# Editing a minibinder against a grass BTB domain protein

The target is a BTB domain-containing protein from the grass family, Poaceae.

Target sequence: MADKGAHDITMDDMQPAVFKAFLHFIYTDSLPSMDDLEDDDKREMFKHLLMATDKYATGRMKMICEGMLCKCLDVETVATILALADQHHCSNLKNACIEFMFSSNKMDDVIASQGYLHLKRSFPGLFVEMFERSVKSRKI

Starting binder sequence: SEKERRIFELKNFLRLTESALEDQQEMLAEMYRTGLSSKGEVAKKEREVRQLIAAVQKLQRMIAELQ

Modelled complex:
Amino acid sequence: MADKGAHDITMDDMQPAVFKAFLHFIYTDSLPSMDDLEDDDKREMFKHLLMATDKYATGRMKMICEGMLCKCLDVETVATILALADQHHCSNLKNACIEFMFSSNKMDDVIASQGYLHLKRSFPGLFVEMFERSVKSRKI
Amino acid sequence: SEKERRIFELKNFLRLTESALEDQQEMLAEMYRTGLSSKGEVAKKEREVRQLIAAVQKLQRMIAELQ
């Protein structure tokens, strides 16, 4: 039997706050202010909005989410965001995550993060890709 | 300097890649110990480990050449 597709869990399974922001965008062509959210809550909001953009082909929202996520990278979350960017083909966000990790003064914290533990177990091929990009950038 | 920054970035990436390699080697060793994985799953993990080993070796060489 065919399993239910991703469409069965999107709008109806979306967290209420994410759904409200998504509807706000559809209605107003802008996202509501999130200045009153803590950084962790803001990151979670934009992660879920980014995931929704793949399912509903809302390219402008995808670009906005990528930009906002680039601005709130930190050592605890950068690997989680990198995996998300790779999965959803967000090239600009992916490059920003890689640069952040390459230049980090807190590499011990990155390596210890839950996102990195997941990344190294689930996406080993990404490290080969990151290496190839590093070599090409040097040559250019 | 740009050379010092490049060495710093390569060393950071080497640390990330070494951490991933260690984890993938442990996963492969567990696959051998349990025998629960298919030949295809084992072969895929072996390829991933080989690719990470090659990346580590190249990174080490690149850092040595810049120093």

All structures and changes in binding described here are computed predictions, with no measurements behind them.

The first candidate carried F13N, in the binder's first helix, where the phenylalanine had rested against the target's F102, M130 and F131. It ranked better and became the working design. The asparagine kept the contact with F102, which the binder's L16 now reached as well. An aromatic ring looks like a natural partner for such a nonpolar patch, but it may have been too bulky to let the helix settle.

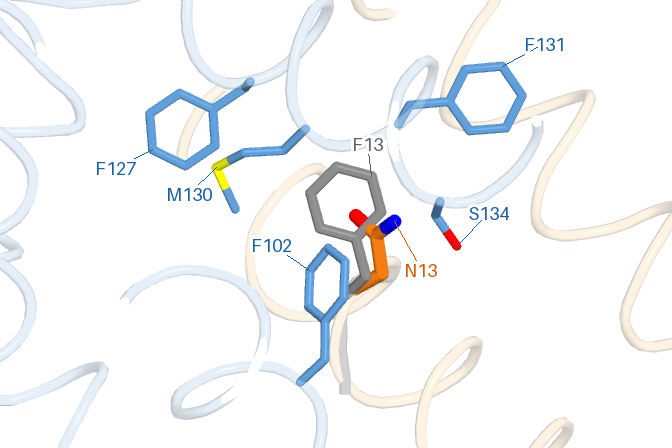
F13N near target F102, F127, M130, F131 and S134, with the old side chain in gray, the new one in orange and the target's residues in blue. Throughout, dashed lines are the polar contacts of just the one model drawn; the text counts only contacts that most of the models share.

Farther along that helix, Q24E changed a glutamine that hydrogen-bonded to the backbone of the target's K120 and R121 and lay against P124. The modelled interaction got much weaker. Glutamate only grazed K120, and the binder's R15 and A20 lost contact with target I111 and K120, respectively. Glutamine's amide can donate hydrogen bonds to backbone carbonyls, whereas a charged glutamate cannot, which probably explains why the similar shape was not enough.

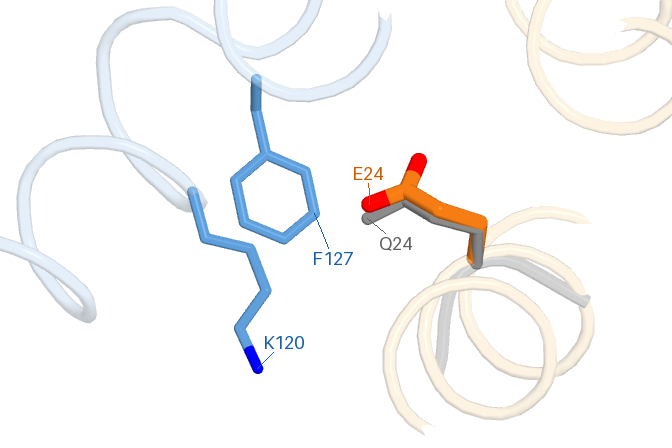
Q24E with target K120 and F127, the old binder superimposed on the new pose.

Q24V replaced the same glutamine, with its backbone hydrogen bonds, by a short nonpolar residue. This candidate came out behind the working design in the prediction. Valine still met the target's P124, but the hydrogen bonds disappeared, as did the contact between binder A20 and target K120. Nonpolar contact alone apparently could not stand in for the amide.

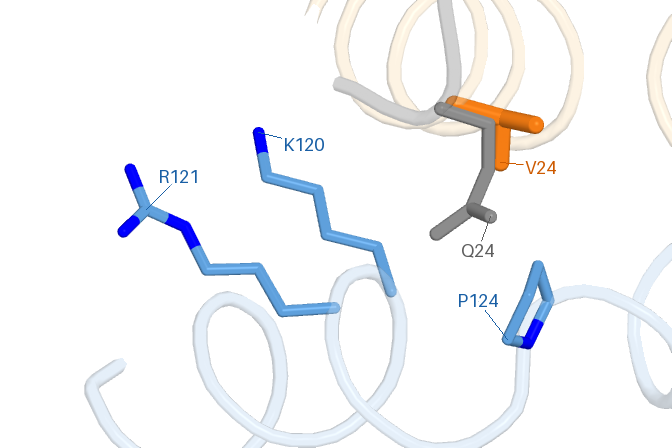
Q24V beside target K120, R121 and P124.

N13Y put a tyrosine in place of the binder asparagine that touched the target's F102. The edit was predicted to be very damaging. The variant could not be placed reliably on the target, so there were no new contacts to read. Since phenylalanine had also ranked below asparagine, a reasonable inference is that a large ring fits poorly here.

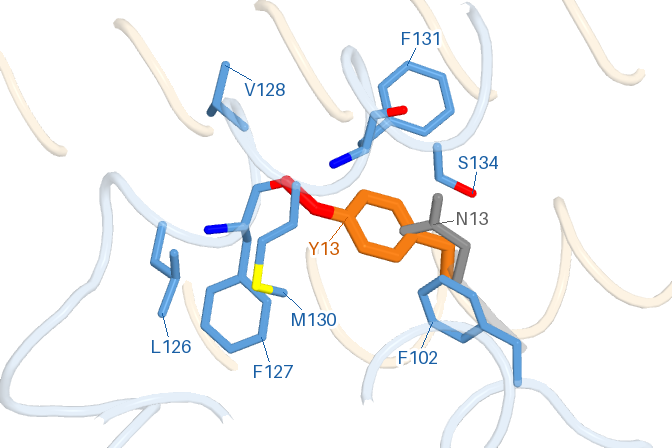
N13Y among target residues including F102, F127, M130, F131 and S134.

The next edit, L16K, changed a first-helix leucine that nestled among the target's M101, F102, M107 and Y116, with its backbone hydrogen-bonded to Y116. It ranked far worse than the working design, and no trustworthy bound arrangement emerged. Burying lysine's charge in such oily surroundings would likely mean giving up water with little in return.

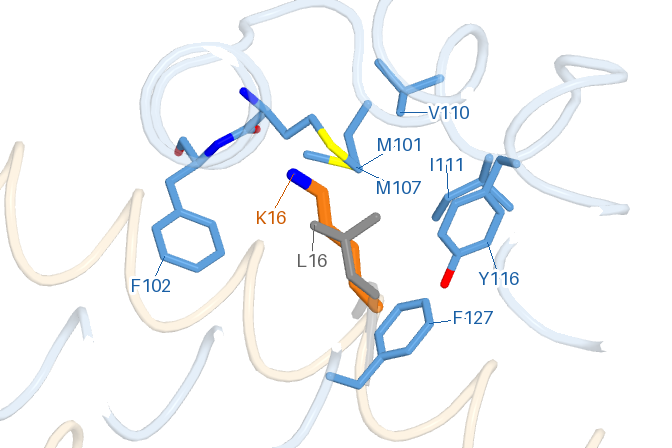
L16K overlaid on the earlier design's pose, with target residues including M101, F102, M107 and Y116.

L16H placed a histidine in that same nonpolar cluster. This too was predicted to be very harmful, and the binder's position on the target was again uncertain. Histidine is often uncharged, so charge may not be the only difficulty at this site: its rigid ring has nitrogens that need hydrogen-bond partners.

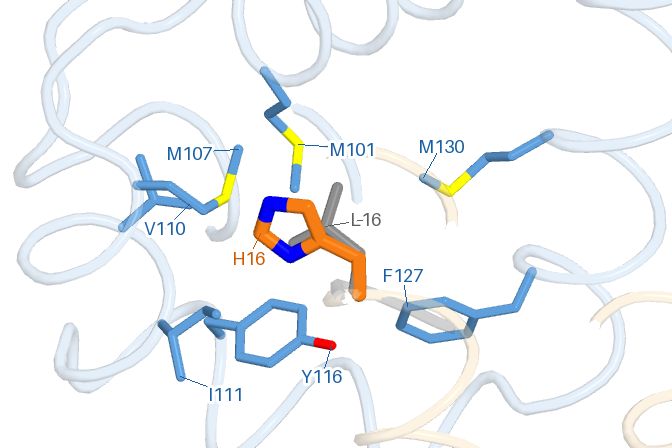
L16H overlaid on the earlier design's pose, with target residues including M101, M107, Y116 and F127.

With L16W, the leucine between the target's methionines and aromatic rings became a much larger, mostly nonpolar residue. The candidate ranked worse, so leucine stayed. Tryptophan kept the backbone hydrogen bond and reached the target's L82, V110, L119, F127 and M130, though it left M107. Elsewhere, binder R15 parted from target I111, binder A20 parted from target K120, and binder Q24 lost its hydrogen bond to target R121. The big ring seems to have won its own contacts at the expense of the rest of the helix.

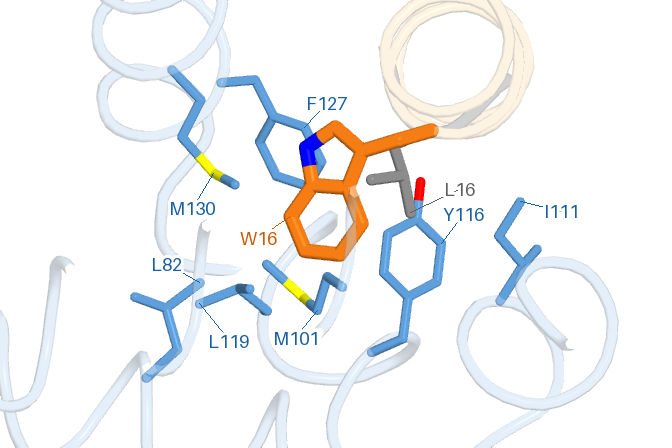
L16W surrounded by target L82, M101, I111, Y116, L119, F127 and M130.

On the binder's second helix, Q51L altered a glutamine that leaned on the target's V128. The edit was predicted to be harmless but brought no advantage, and it was not kept. Leucine only brushed V128, while the binder's N13 gained a hydrogen bond to the backbone of target M130. Position 51 may be too peripheral for a more nonpolar side chain to matter.

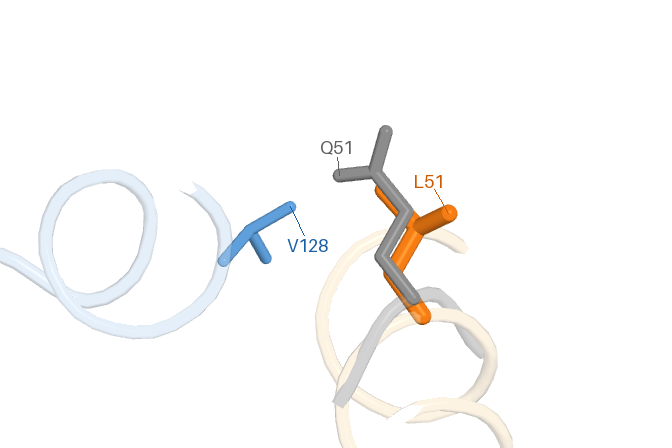
Q51L next to target V128.

Back on the first helix, D23T replaced an aspartate that lay against the target's K120 and formed a salt bridge with it. The candidate came out far ahead in the prediction and became the working design, now carrying F13N and D23T. Threonine hydrogen-bonded to K120 and made contact with both K120 and R121. Exposed salt bridges often contribute little, because both charges are already well served by water. Threonine may have fitted the long hydrocarbon stems of these target side chains better, at a lower cost in shed water.

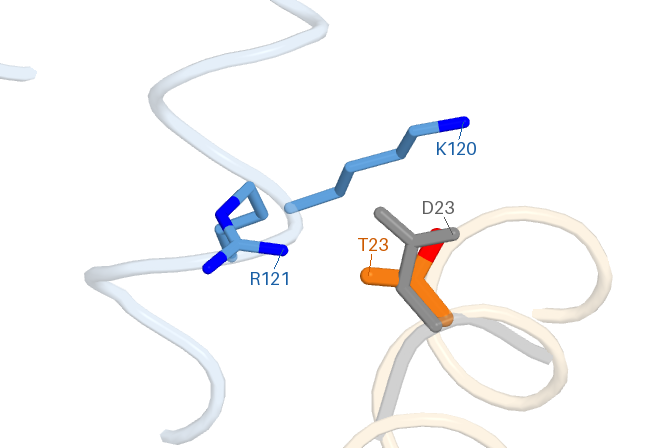
D23T beside target K120 and R121.

E48Q removed the charge from a second-helix glutamate that touched the target's P124. The ranking hardly moved, and the working design kept its glutamate. Glutamine met P124 just as before, and the binder's Q51 came against target V128. The contact with proline probably does not depend on charge.

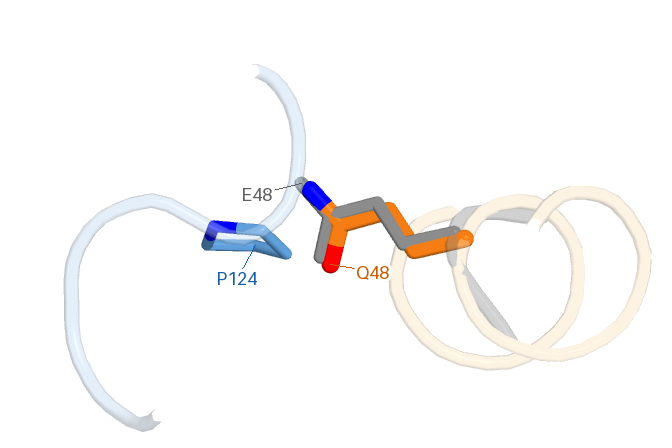
E48Q next to target P124.

S19G took away the side chain of a first-helix serine that sat against the target's Y116 and hydrogen-bonded to K120. The modelled interaction got stronger, and the edit joined F13N and D23T in the working design. Glycine had only faint contact with Y116 and K120, but the binder's L16 now reached target F127. Glycine usually destabilizes a helix, and here it also gave up a hydrogen bond. One possible compensation is that the extra room let the nearby leucine seat more fully.

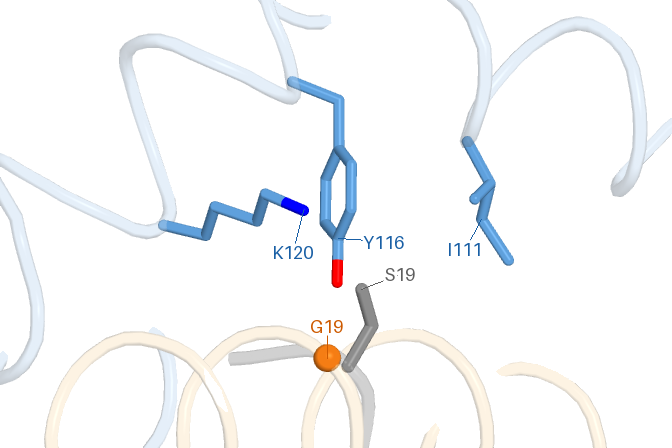
S19G with target I111, Y116 and K120.

Near the start of the binder, R6N changed an arginine that hydrogen-bonded to the backbone of the target's S134 and ran alongside R138. It was predicted to be tolerated, with no gain, and was left out. Asparagine made no lasting contact with the target, while the binder's M62 picked up R138. The arginine's contacts may have been worth little overall, perhaps because they brought positive charges together.

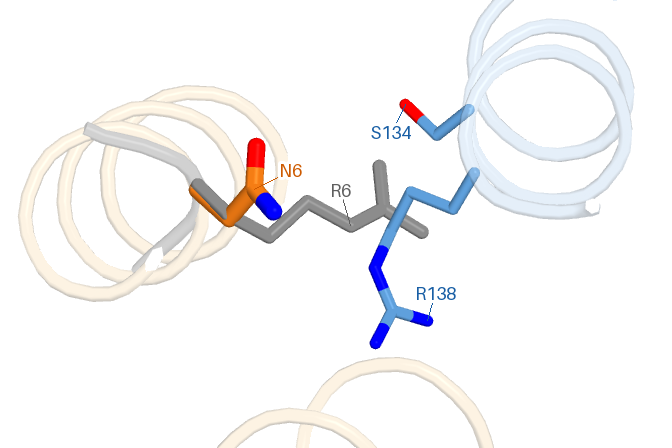
R6N near target S134 and R138.

K58W exchanged a second-helix lysine, which rested on the target's F131, for tryptophan. It came out about level in the prediction and was not carried forward. The ring spread across target F131, S134 and V135, but the binder's L59 lost F131 and its M62 lost V135. Tryptophan appears to have mostly taken over surface that its neighbors already covered.

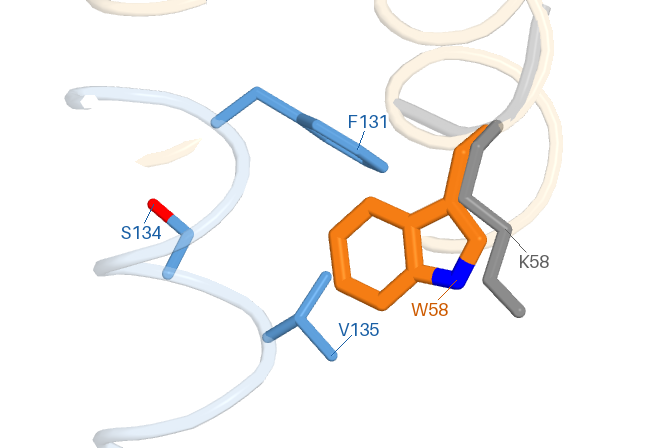
K58W with target F131, S134 and V135.

In A20D, aspartate replaced a first-helix alanine tucked against the target's K120 and F127. The candidate ranked far worse, and the prediction gave no dependable placement for it. Although the nearby lysine might seem to offer a salt bridge, the site probably has too little room, and too much aromatic surface, for a charged group.

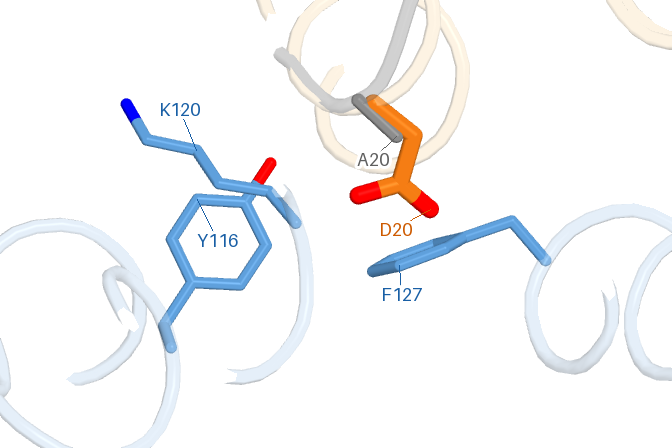
A20D overlaid on the earlier design's pose, with target Y116, K120 and F127.

Q51L came up again, this time in a working design whose glutamine only skimmed the target's V128. The modelled interaction was essentially unchanged, and glutamine stayed. Leucine's contact with V128 was just as slight, and a new contact between binder E2 and target I140 brought no evident benefit. This again suggests a position at the rim of the interface.

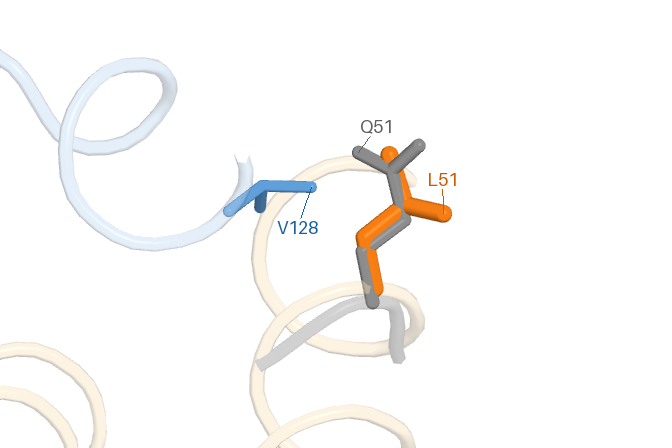
Q51L shown with target V128.

R6H put histidine in place of the binder arginine that reached the target's S134 backbone and R138. It ranked about the same as the working design and was not adopted. Histidine stayed in touch with R138 but lacked the hydrogen bond. Together with R6N, this implies that the bond was dispensable.

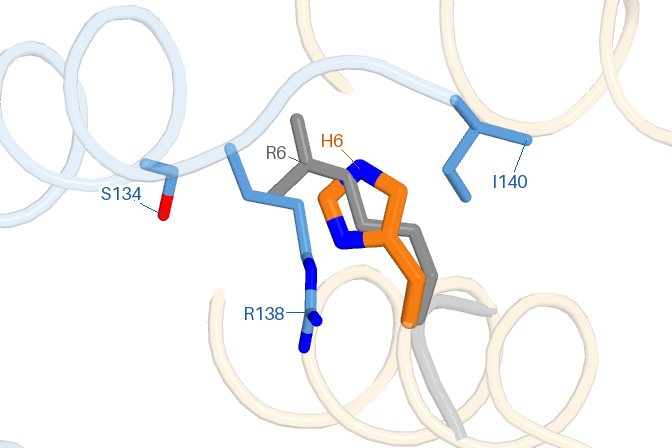
R6H near target S134, R138 and I140.

M27Q changed a first-helix methionine that lay along the target's R121. The edit was predicted to be neutral, so methionine remained. Glutamine hydrogen-bonded to the backbone of R121 instead, and the binder's Q51 made fuller contact with target V128. One kind of contact seems to have been traded for another of similar value.

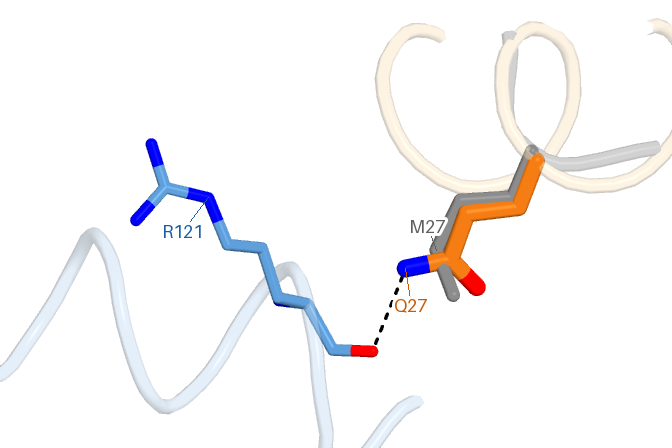
M27Q beside target R121.

The best design overall combined F13N, S19G and D23T. It ranked far better than the starting binder, and its interface was predicted with confidence.

Final binder sequence: SEKERRIFELKNNLRLTEGALETQQEMLAEMYRTGLSSKGEVAKKEREVRQLIAAVQKLQRMIAELQ

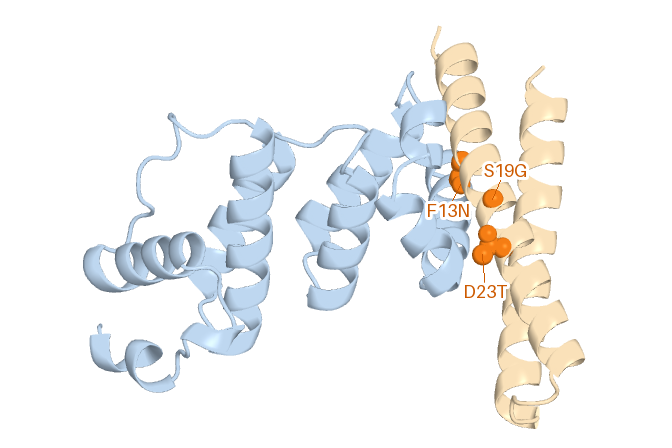
The whole final complex, with the target in pale blue, the binder in pale orange and the side chains that differ from the start as orange spheres.

Against this target, the predictions favor a first helix that lies close to the surface and presents modestly sized side chains. At its center, binder position 16 prefers leucine, which in the final model sat among the target's M101, M107, Y116 and F127. Around it, the favored binder residues are glycine at 19, alanine at 20 and asparagine at 13. In the final model, that asparagine touched target F102 and hydrogen-bonded to S134 and the backbone of M130.

Opposite the target's K120 and R121, the predictions favor neutral polar residues: threonine at binder position 23, and glutamine at 24 to hydrogen-bond with the target's backbone. Despite the positive charge of this patch, acidic residues at binder positions 20, 23 and 24 all ranked far below the preferred neutral ones. The other choices to avoid, by these predictions, are aromatic rings at 13, lysine, histidine or tryptophan at 16, and valine at 24.

The binder's F8, E9, N12 and R15 met the target between F102 and I111, and its L52, A55, L59 and M62 covered target V128, F131 and V135. None of these was edited, so their preferences remain untested. Binder positions 6, 27, 48, 51 and 58 accepted the edits tried with little predicted effect. Overall, the predictions favor side chains that leave their neighbors well seated over larger ones that simply touch more of the target.